The target was a bacterial pyridoxamine 5'-phosphate oxidase N-terminal domain-containing protein.

Target sequence: MRSLAPYQEIAVNHNLDSARYLNLATSRRNGESVATPVWFAAEAGGLYVFSAGQAGKVKRIRHSPQVRVAPCDVRGRLLGHWQDARAHLVDDAEECARGYAALRRKYGWQMALLDFFSRLGGRIGQRQLIRIELS

Starting minibinder sequence: MSPEFVIIVILLILALAKTGDEDVFRMFLNYLIDEYYPDDDDDDDDDEKKRKKLKEKLYKIFYKAVKIFFN

In silico complex, binder last:
Amino acid sequence: MRSLAPYQEIAVNHNLDSARYLNLATSRRNGESVATPVWFAAEAGGLYVFSAGQAGKVKRIRHSPQVRVAPCDVRGRLLGHWQDARAHLVDDAEECARGYAALRRKYGWQMALLDFFSRLGGRIGQRQLIRIELS
Amino acid sequence: MSPEFVIIVILLILALAKTGDEDVFRMFLNYLIDEYYPDDDDDDDDDEKKRKKLKEKLYKIFYKAVKIFFN
């Protein structure tokens, strides 16, 4: 019988609830891992991330949806340990509305400013929402 | 470099240099690089070095702009 060790309940790593950035590690076809810091927001029990639609991470998730995540600073330096997760590319309009709303609540003016620059470049519609489900 | 990308980066620097918000600039630059110069599974080390050098060059320009507003 497995014991529920108390130290797991008090294990000290900066958890995802308080983290500003998420390091998202996606896999190339050859198995090589590529990790980048991303904005993320929790909603409905999952984590929502967005990316430019043609980004390498979107292409990698399409063929390898198993990913790893960890809380990090803006430079990707880890503030906690890696956790296994599954990434799902979200195209459903209603789910997109929920995910982007959660991101706008968390990042406020920063999200609005990025939206403004994306509209100037004519690329706002080329964005891809990603749902991350921790394993 | 794409003229569109250059113009957007200049506007972004102008928008953010007065604030000194390094974190915001880094995240925006990461997003813009993904948008205009996405990586590929076939990329080699030279391709990744080029993207890294571009980010570092633009970040140095941002730092110089910040110094103008805070010196």

All the structures and binding effects here were computed, not measured, so they may not hold in the laboratory.

## Design 1: F28L, Y31V, E35M

We begin on the binder's second helix, where F28L, Y31V and E35M together underperformed the starting design in silico. Leucine kept the target's W39 and L114 but lost Q110 and L113. The tyrosine had touched target F50, S51, A52 and L114 and hydrogen-bonded to R127, whereas valine reached only L114. Methionine stayed against target R123 but could not form a salt bridge. Any of these losses could have mattered, and the starting design remained the incumbent, our best so far.

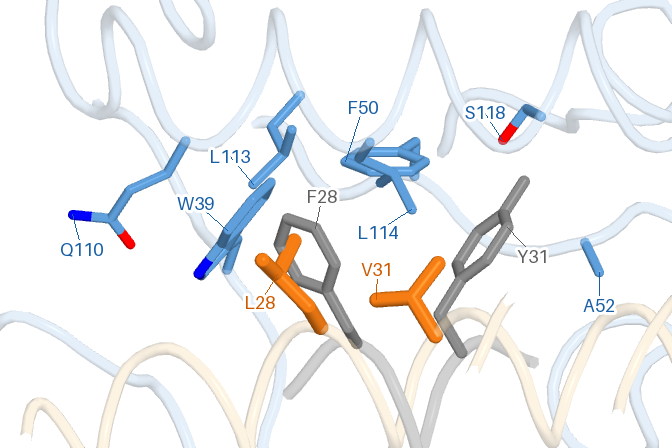
F28L and Y31V near target W39, F50 and L114, with old side chains in gray, new ones in orange and target residues in blue. Each close-up shows one of several predicted models, with close polar atoms joined by dashes; the discussion ignores those that don't recur across predictions.

## Design 2: L11V, D34F

L11V with D34F roughly matched the incumbent in silico and was not kept. Valine still touched target F117, and phenylalanine stayed against target A55 while giving up the salt bridge to K57. Nearby, binder Y31 traded its hydrogen bond with target R127 for one to the backbone of W39, so gains and losses may have balanced.

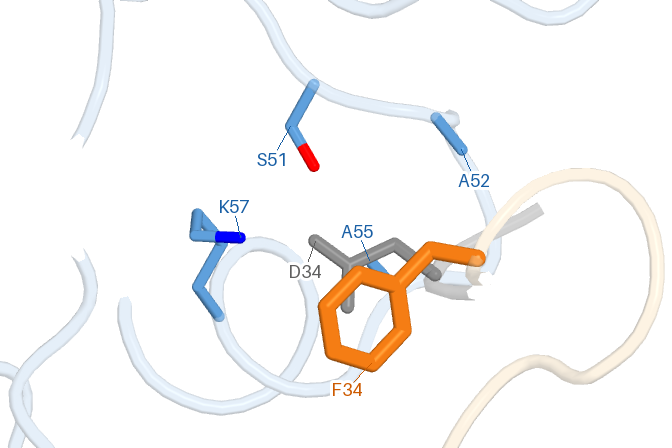
D34F beside target S51, A52, A55 and K57.

## Design 3: K18A, D42E

Pairing K18A in the first helix with D42E in the acidic loop outperformed the incumbent in silico, and both were carried forward. Neither position held a steady target contact, before or after. Binder D41 gained a hydrogen bond to the backbone of target R29, while binder R51 came near the similarly charged target R28. These contacts did not clearly explain the gain.

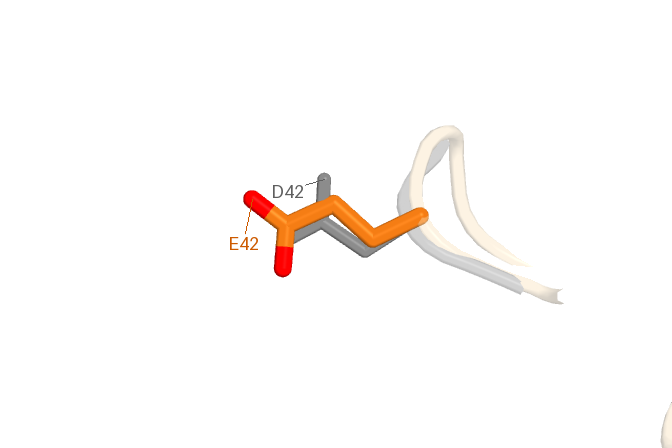
D42E, with no target residue close enough to draw.

## Design 4: I8L, K49E

With I8L and K49E, performance in silico was about level, and the incumbent stayed. Binder position 8 exchanged one hydrophobic partner for another, moving from target F117 to L120. Position 49, on the binder's third helix, made no lasting contact with either charge.

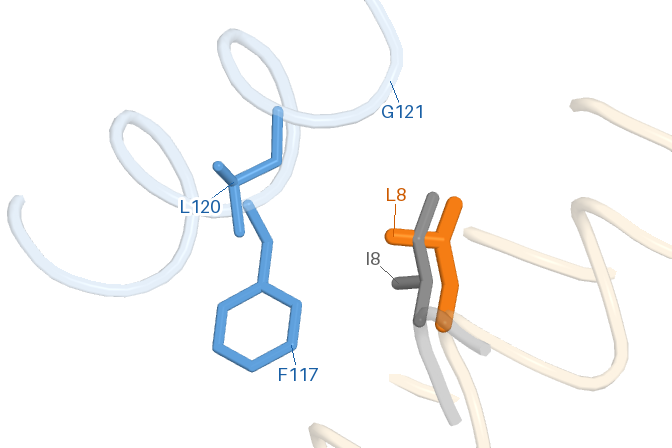
I8L near target F117, L120 and G121.

## Design 5: Y31D, D34V, P38Y

The combination of Y31D, D34V and P38Y underperformed by a wide margin in silico and was discarded. The binder could not be placed reliably, so we know only the old contacts: its Y31 lay against target F50 and L114, its D34 paired with target K57, and its P38 touched target A55. Putting a short, charged aspartate in the tyrosine's largely hydrophobic site was a plausible cause, though it was not tested alone.

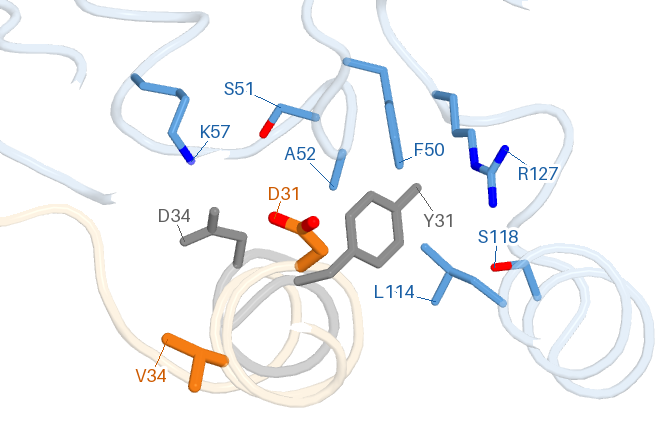
Y31D and D34V with target F50, K57, L114 and R127.

## Design 6: L12I, Y63D

Next came L12I and Y63D, which underperformed in silico and were dropped. Isoleucine still met target F117, while position 63 lost a glancing contact with target R75. Elsewhere, binder Y31 lost its hydrogen bond to target R127, and binder E35 left target A52. That hydrogen bond had also vanished in design 2 without a net penalty, so the cause remained unclear.

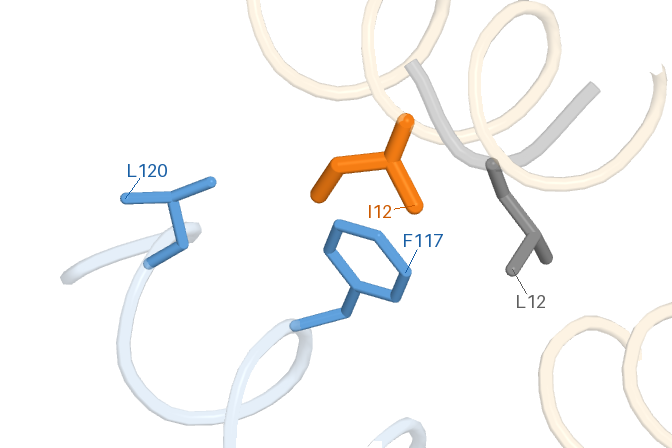
L12I beside target F117 and L120.

## Design 7: D39Y, D40Q, Y63T

D39Y, D40Q and Y63T performed on a par with the incumbent in silico and were not adopted. Binder position 39 exchanged salt bridges to target R28 and R60 for packing against A55 and G56 and backbone hydrogen bonds with Q54 and K59. Binder positions 40 and 63 made marginal contact at most. The loop seemed to have an alternative fit, perhaps helped by a new salt bridge between binder E4 and target R123.

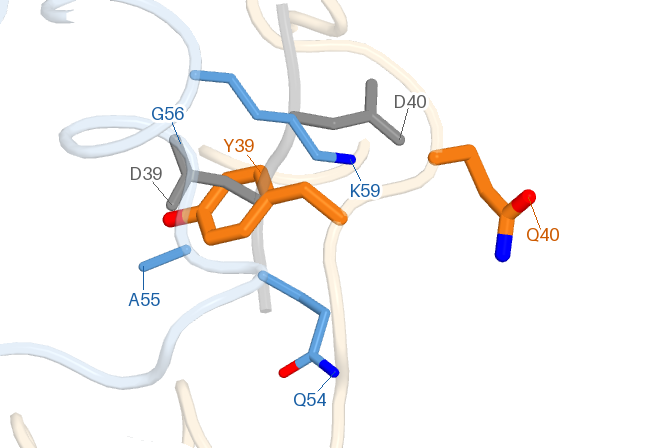
D39Y and D40Q near target Q54, A55, G56 and K59, with the old binder laid onto the new pose.

## Design 8: E22R, D34E

Little changed in silico with E22R and D34E, so the incumbent held. The longer glutamate preserved the contact with target A55 and the salt bridge to K57. Reversing the charge at binder position 22 removed its salt bridge to target R75, suggesting that this pairing was dispensable.

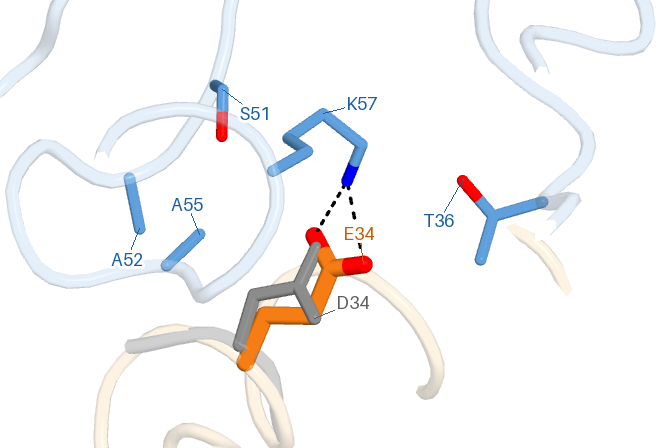
D34E near target A52, A55 and K57.

## Design 9: V24K, Y31N

The design carrying V24K and Y31N underperformed in silico and was set aside. Lysine lay against target W109 and Q110 but brought a positive charge near R20. Asparagine touched target W39 and L114 without the tyrosine's reach to F50. The whole binder shifted, separating its F28 from target W39 and its D34 from target K57. Repulsion, the missing ring, or both could have been responsible.

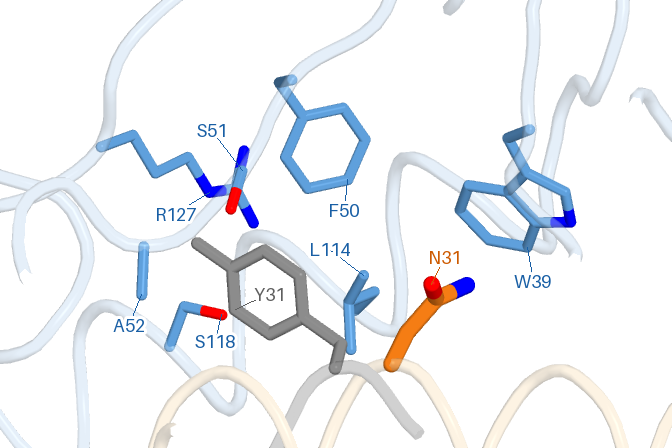
Y31N among target W39, F50, L114 and R127.

## Design 10: I8V, D43A, E48D

Shortening side chains through I8V, D43A and E48D gave a design that underperformed in silico, leaving the incumbent in place. Valine only grazed target F117, while alanine's backbone hydrogen-bonded to target R28. Aspartate kept the salt bridge to that arginine but sat near the negatively charged target E32. Binder D41 also lost contacts with target R28 and R29, so a poorer fit around the loop may have contributed.

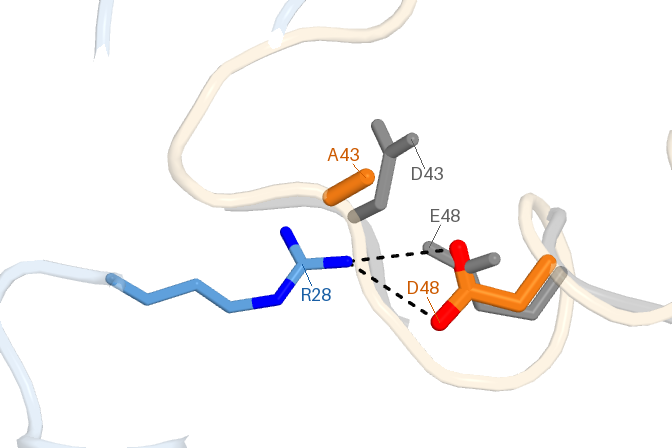
E48D and D43A beside target R28.

## Design 11: A15I, D44S

A15I and D44S outperformed the incumbent in silico, and both were kept. Alanine had scarcely reached target F117, but the larger isoleucine packed against both L113 and F117. Binder position 44 had no steady contact either way, although binder D40 gained a salt bridge to target K59 and binder D41 lost one to target R29. Fuller coverage of the hydrophobic patch was a likely explanation, but the substitutions were never separated.

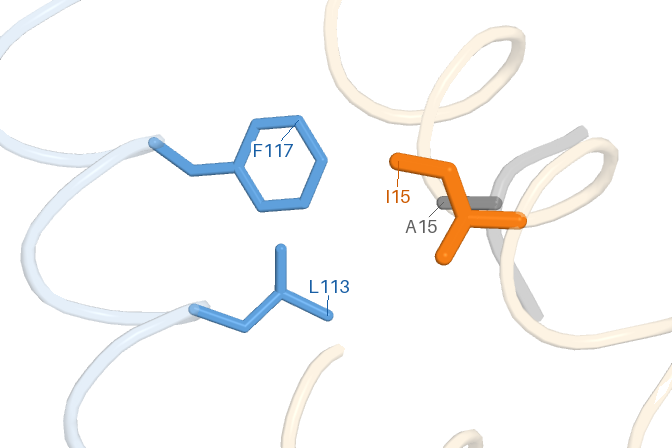
A15I beside target L113 and F117.

## Design 12: L11R, D34S

L11R plus D34S came out about even with the new incumbent in silico and went no further. Arginine still rested on target F117, presumably through the hydrocarbon part of its side chain. Serine only brushed target A52, A55 and K57, again suggesting that the salt bridge there was optional.

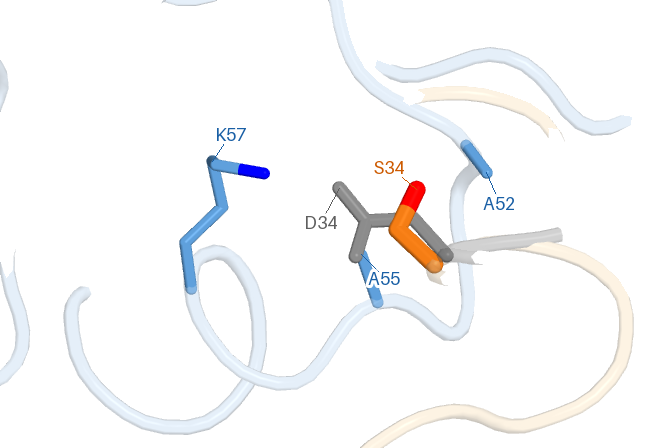
D34S near target A52, A55 and K57.

## Design 13: D23F, Y31H, Y36D

Together, D23F, Y31H and Y36D underperformed severely in silico and were rejected. Previously, binder D23 had touched target V74, binder Y31 had occupied the site by target F50 and L114, and binder Y36 had leaned on target R123. No dependable arrangement emerged for the new complex, so blaming the loss of the tyrosines was reasonable but unproven.

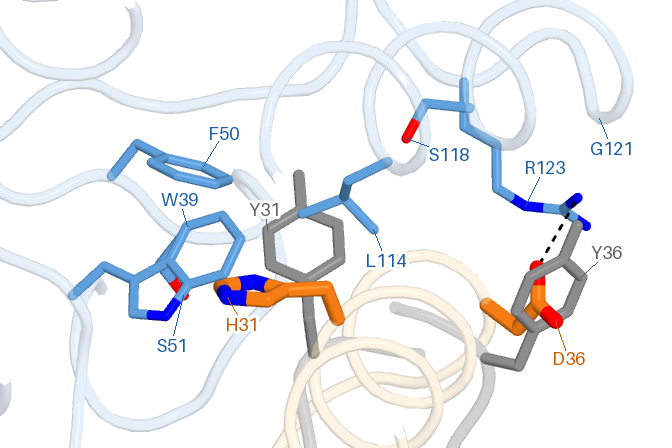
Y31H and Y36D with target W39, F50, L114 and R123.

## Design 14: L11K, Y36R

With L11K and Y36R, the binder greatly underperformed in silico, and neither was retained. Where tyrosine had packed against target R123, arginine now set one positive charge beside another. Lysine made only faint contact with target F117 and G121, and binder I8 and L16 lost target F117 and W109, respectively. Since position 11 had tolerated a positive charge in design 12, Y36R was the stronger suspect.

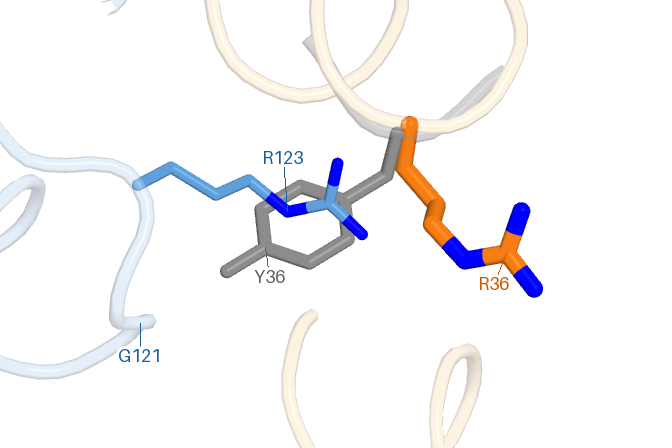
Y36R near target G121 and R123.

## Design 15: I8S, D23A, D43E

The result for I8S, D23A and D43E was a near tie in silico, and the incumbent stood. Serine largely let go of target F117, while alanine still touched target V74. Glutamate added a salt bridge to target R28 as binder D40 lost its own to target K59, so the loop's changes may have cancelled.

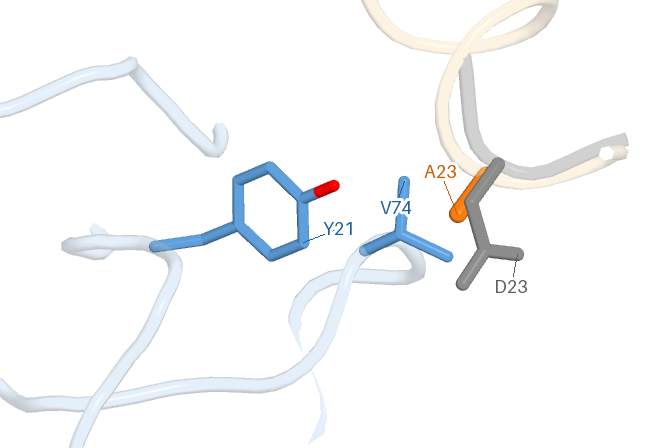
D23A beside target Y21 and V74.

## Design 16: R26M, F28I, D34Q

R26M, F28I and D34Q outperformed in silico, making this design the incumbent. Methionine kept the packing against target V74 and R75 while removing a positive charge beside R75, a plausible benefit. Isoleucine held target W39, L113 and L114 but released Q110 and F117, and glutamine gave up the salt bridge to target K57. Meanwhile, binder L12 and L16 gained target L113, and binder Y31 moved its hydrogen bond from target R127 to the W39 backbone. No single substitution could be credited.

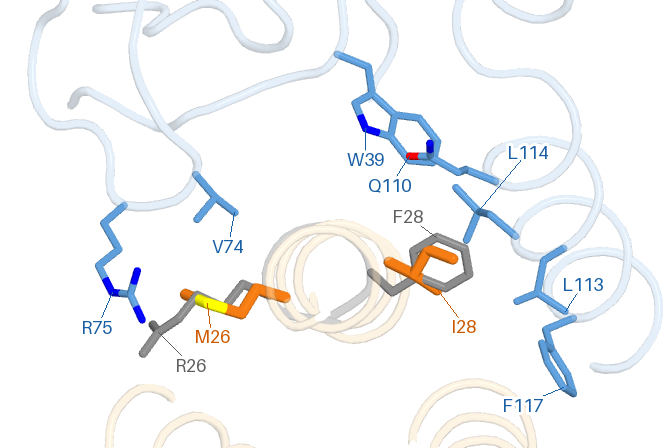
F28I and R26M with target W39, V74, R75, L113 and L114.

## Design 17: D39E, L54I

D39E with L54I underperformed in silico and was not kept. Glutamate preserved the salt bridge to target R60 and a hydrogen bond to G56, but the backbone-to-backbone bond with G56 disappeared. Binder D41 also lost target R28, and binder M26 lost target R75. Position 54 had no steady target contact, so the longer side chain at 39 may have unsettled the binder's loop.

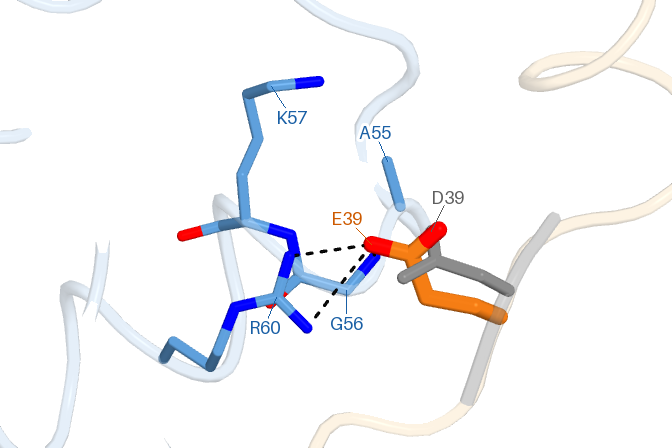
D39E near target A55, G56, K57 and R60.

## What the predictions favored

Design 16 was the best overall and far outperformed the start in silico, carrying K18A, D42E, A15I, D44S, R26M, F28I and D34Q.

Final sequence: MSPEFVIIVILLILILAATGDEDVFMMILNYLIQEYYPDDDEDSDDDEKKRKKLKEKLYKIFYKAVKIFFN

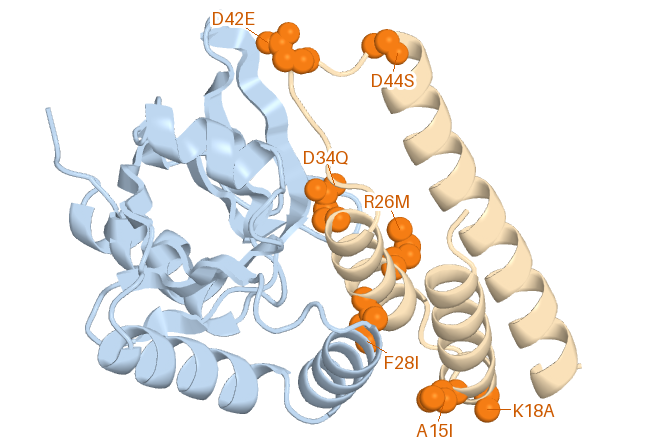
The whole final complex, with the target in pale blue, the binder in pale orange and side chains that differ from the start as orange spheres.

So what did this target want? The predictions favored hydrophobic binder residues L12, I15 and L16 over the target's W109, L113 and F117, with more freedom at binder positions 8 and 11. On the second helix, they favored an uncharged M26 beside target R75, and hydrophobic residues at 27 and 28 against target W39, although M27 was never varied. Every design that replaced binder Y31 or Y36 underperformed, always alongside other substitutions, which argued for keeping tyrosines against target F50 and R123, respectively.

In and beyond the binder's loop, acidic D39, D40, D41 and E48 complemented the target's R28, K59 and R60, while salt bridges from binder positions 22 and 34 appeared expendable. The predictions argued against small or more polar replacements for the tyrosines, against positive charges beside target arginines, and against assuming that aspartate and glutamate were interchangeable at binder positions 39 and 48.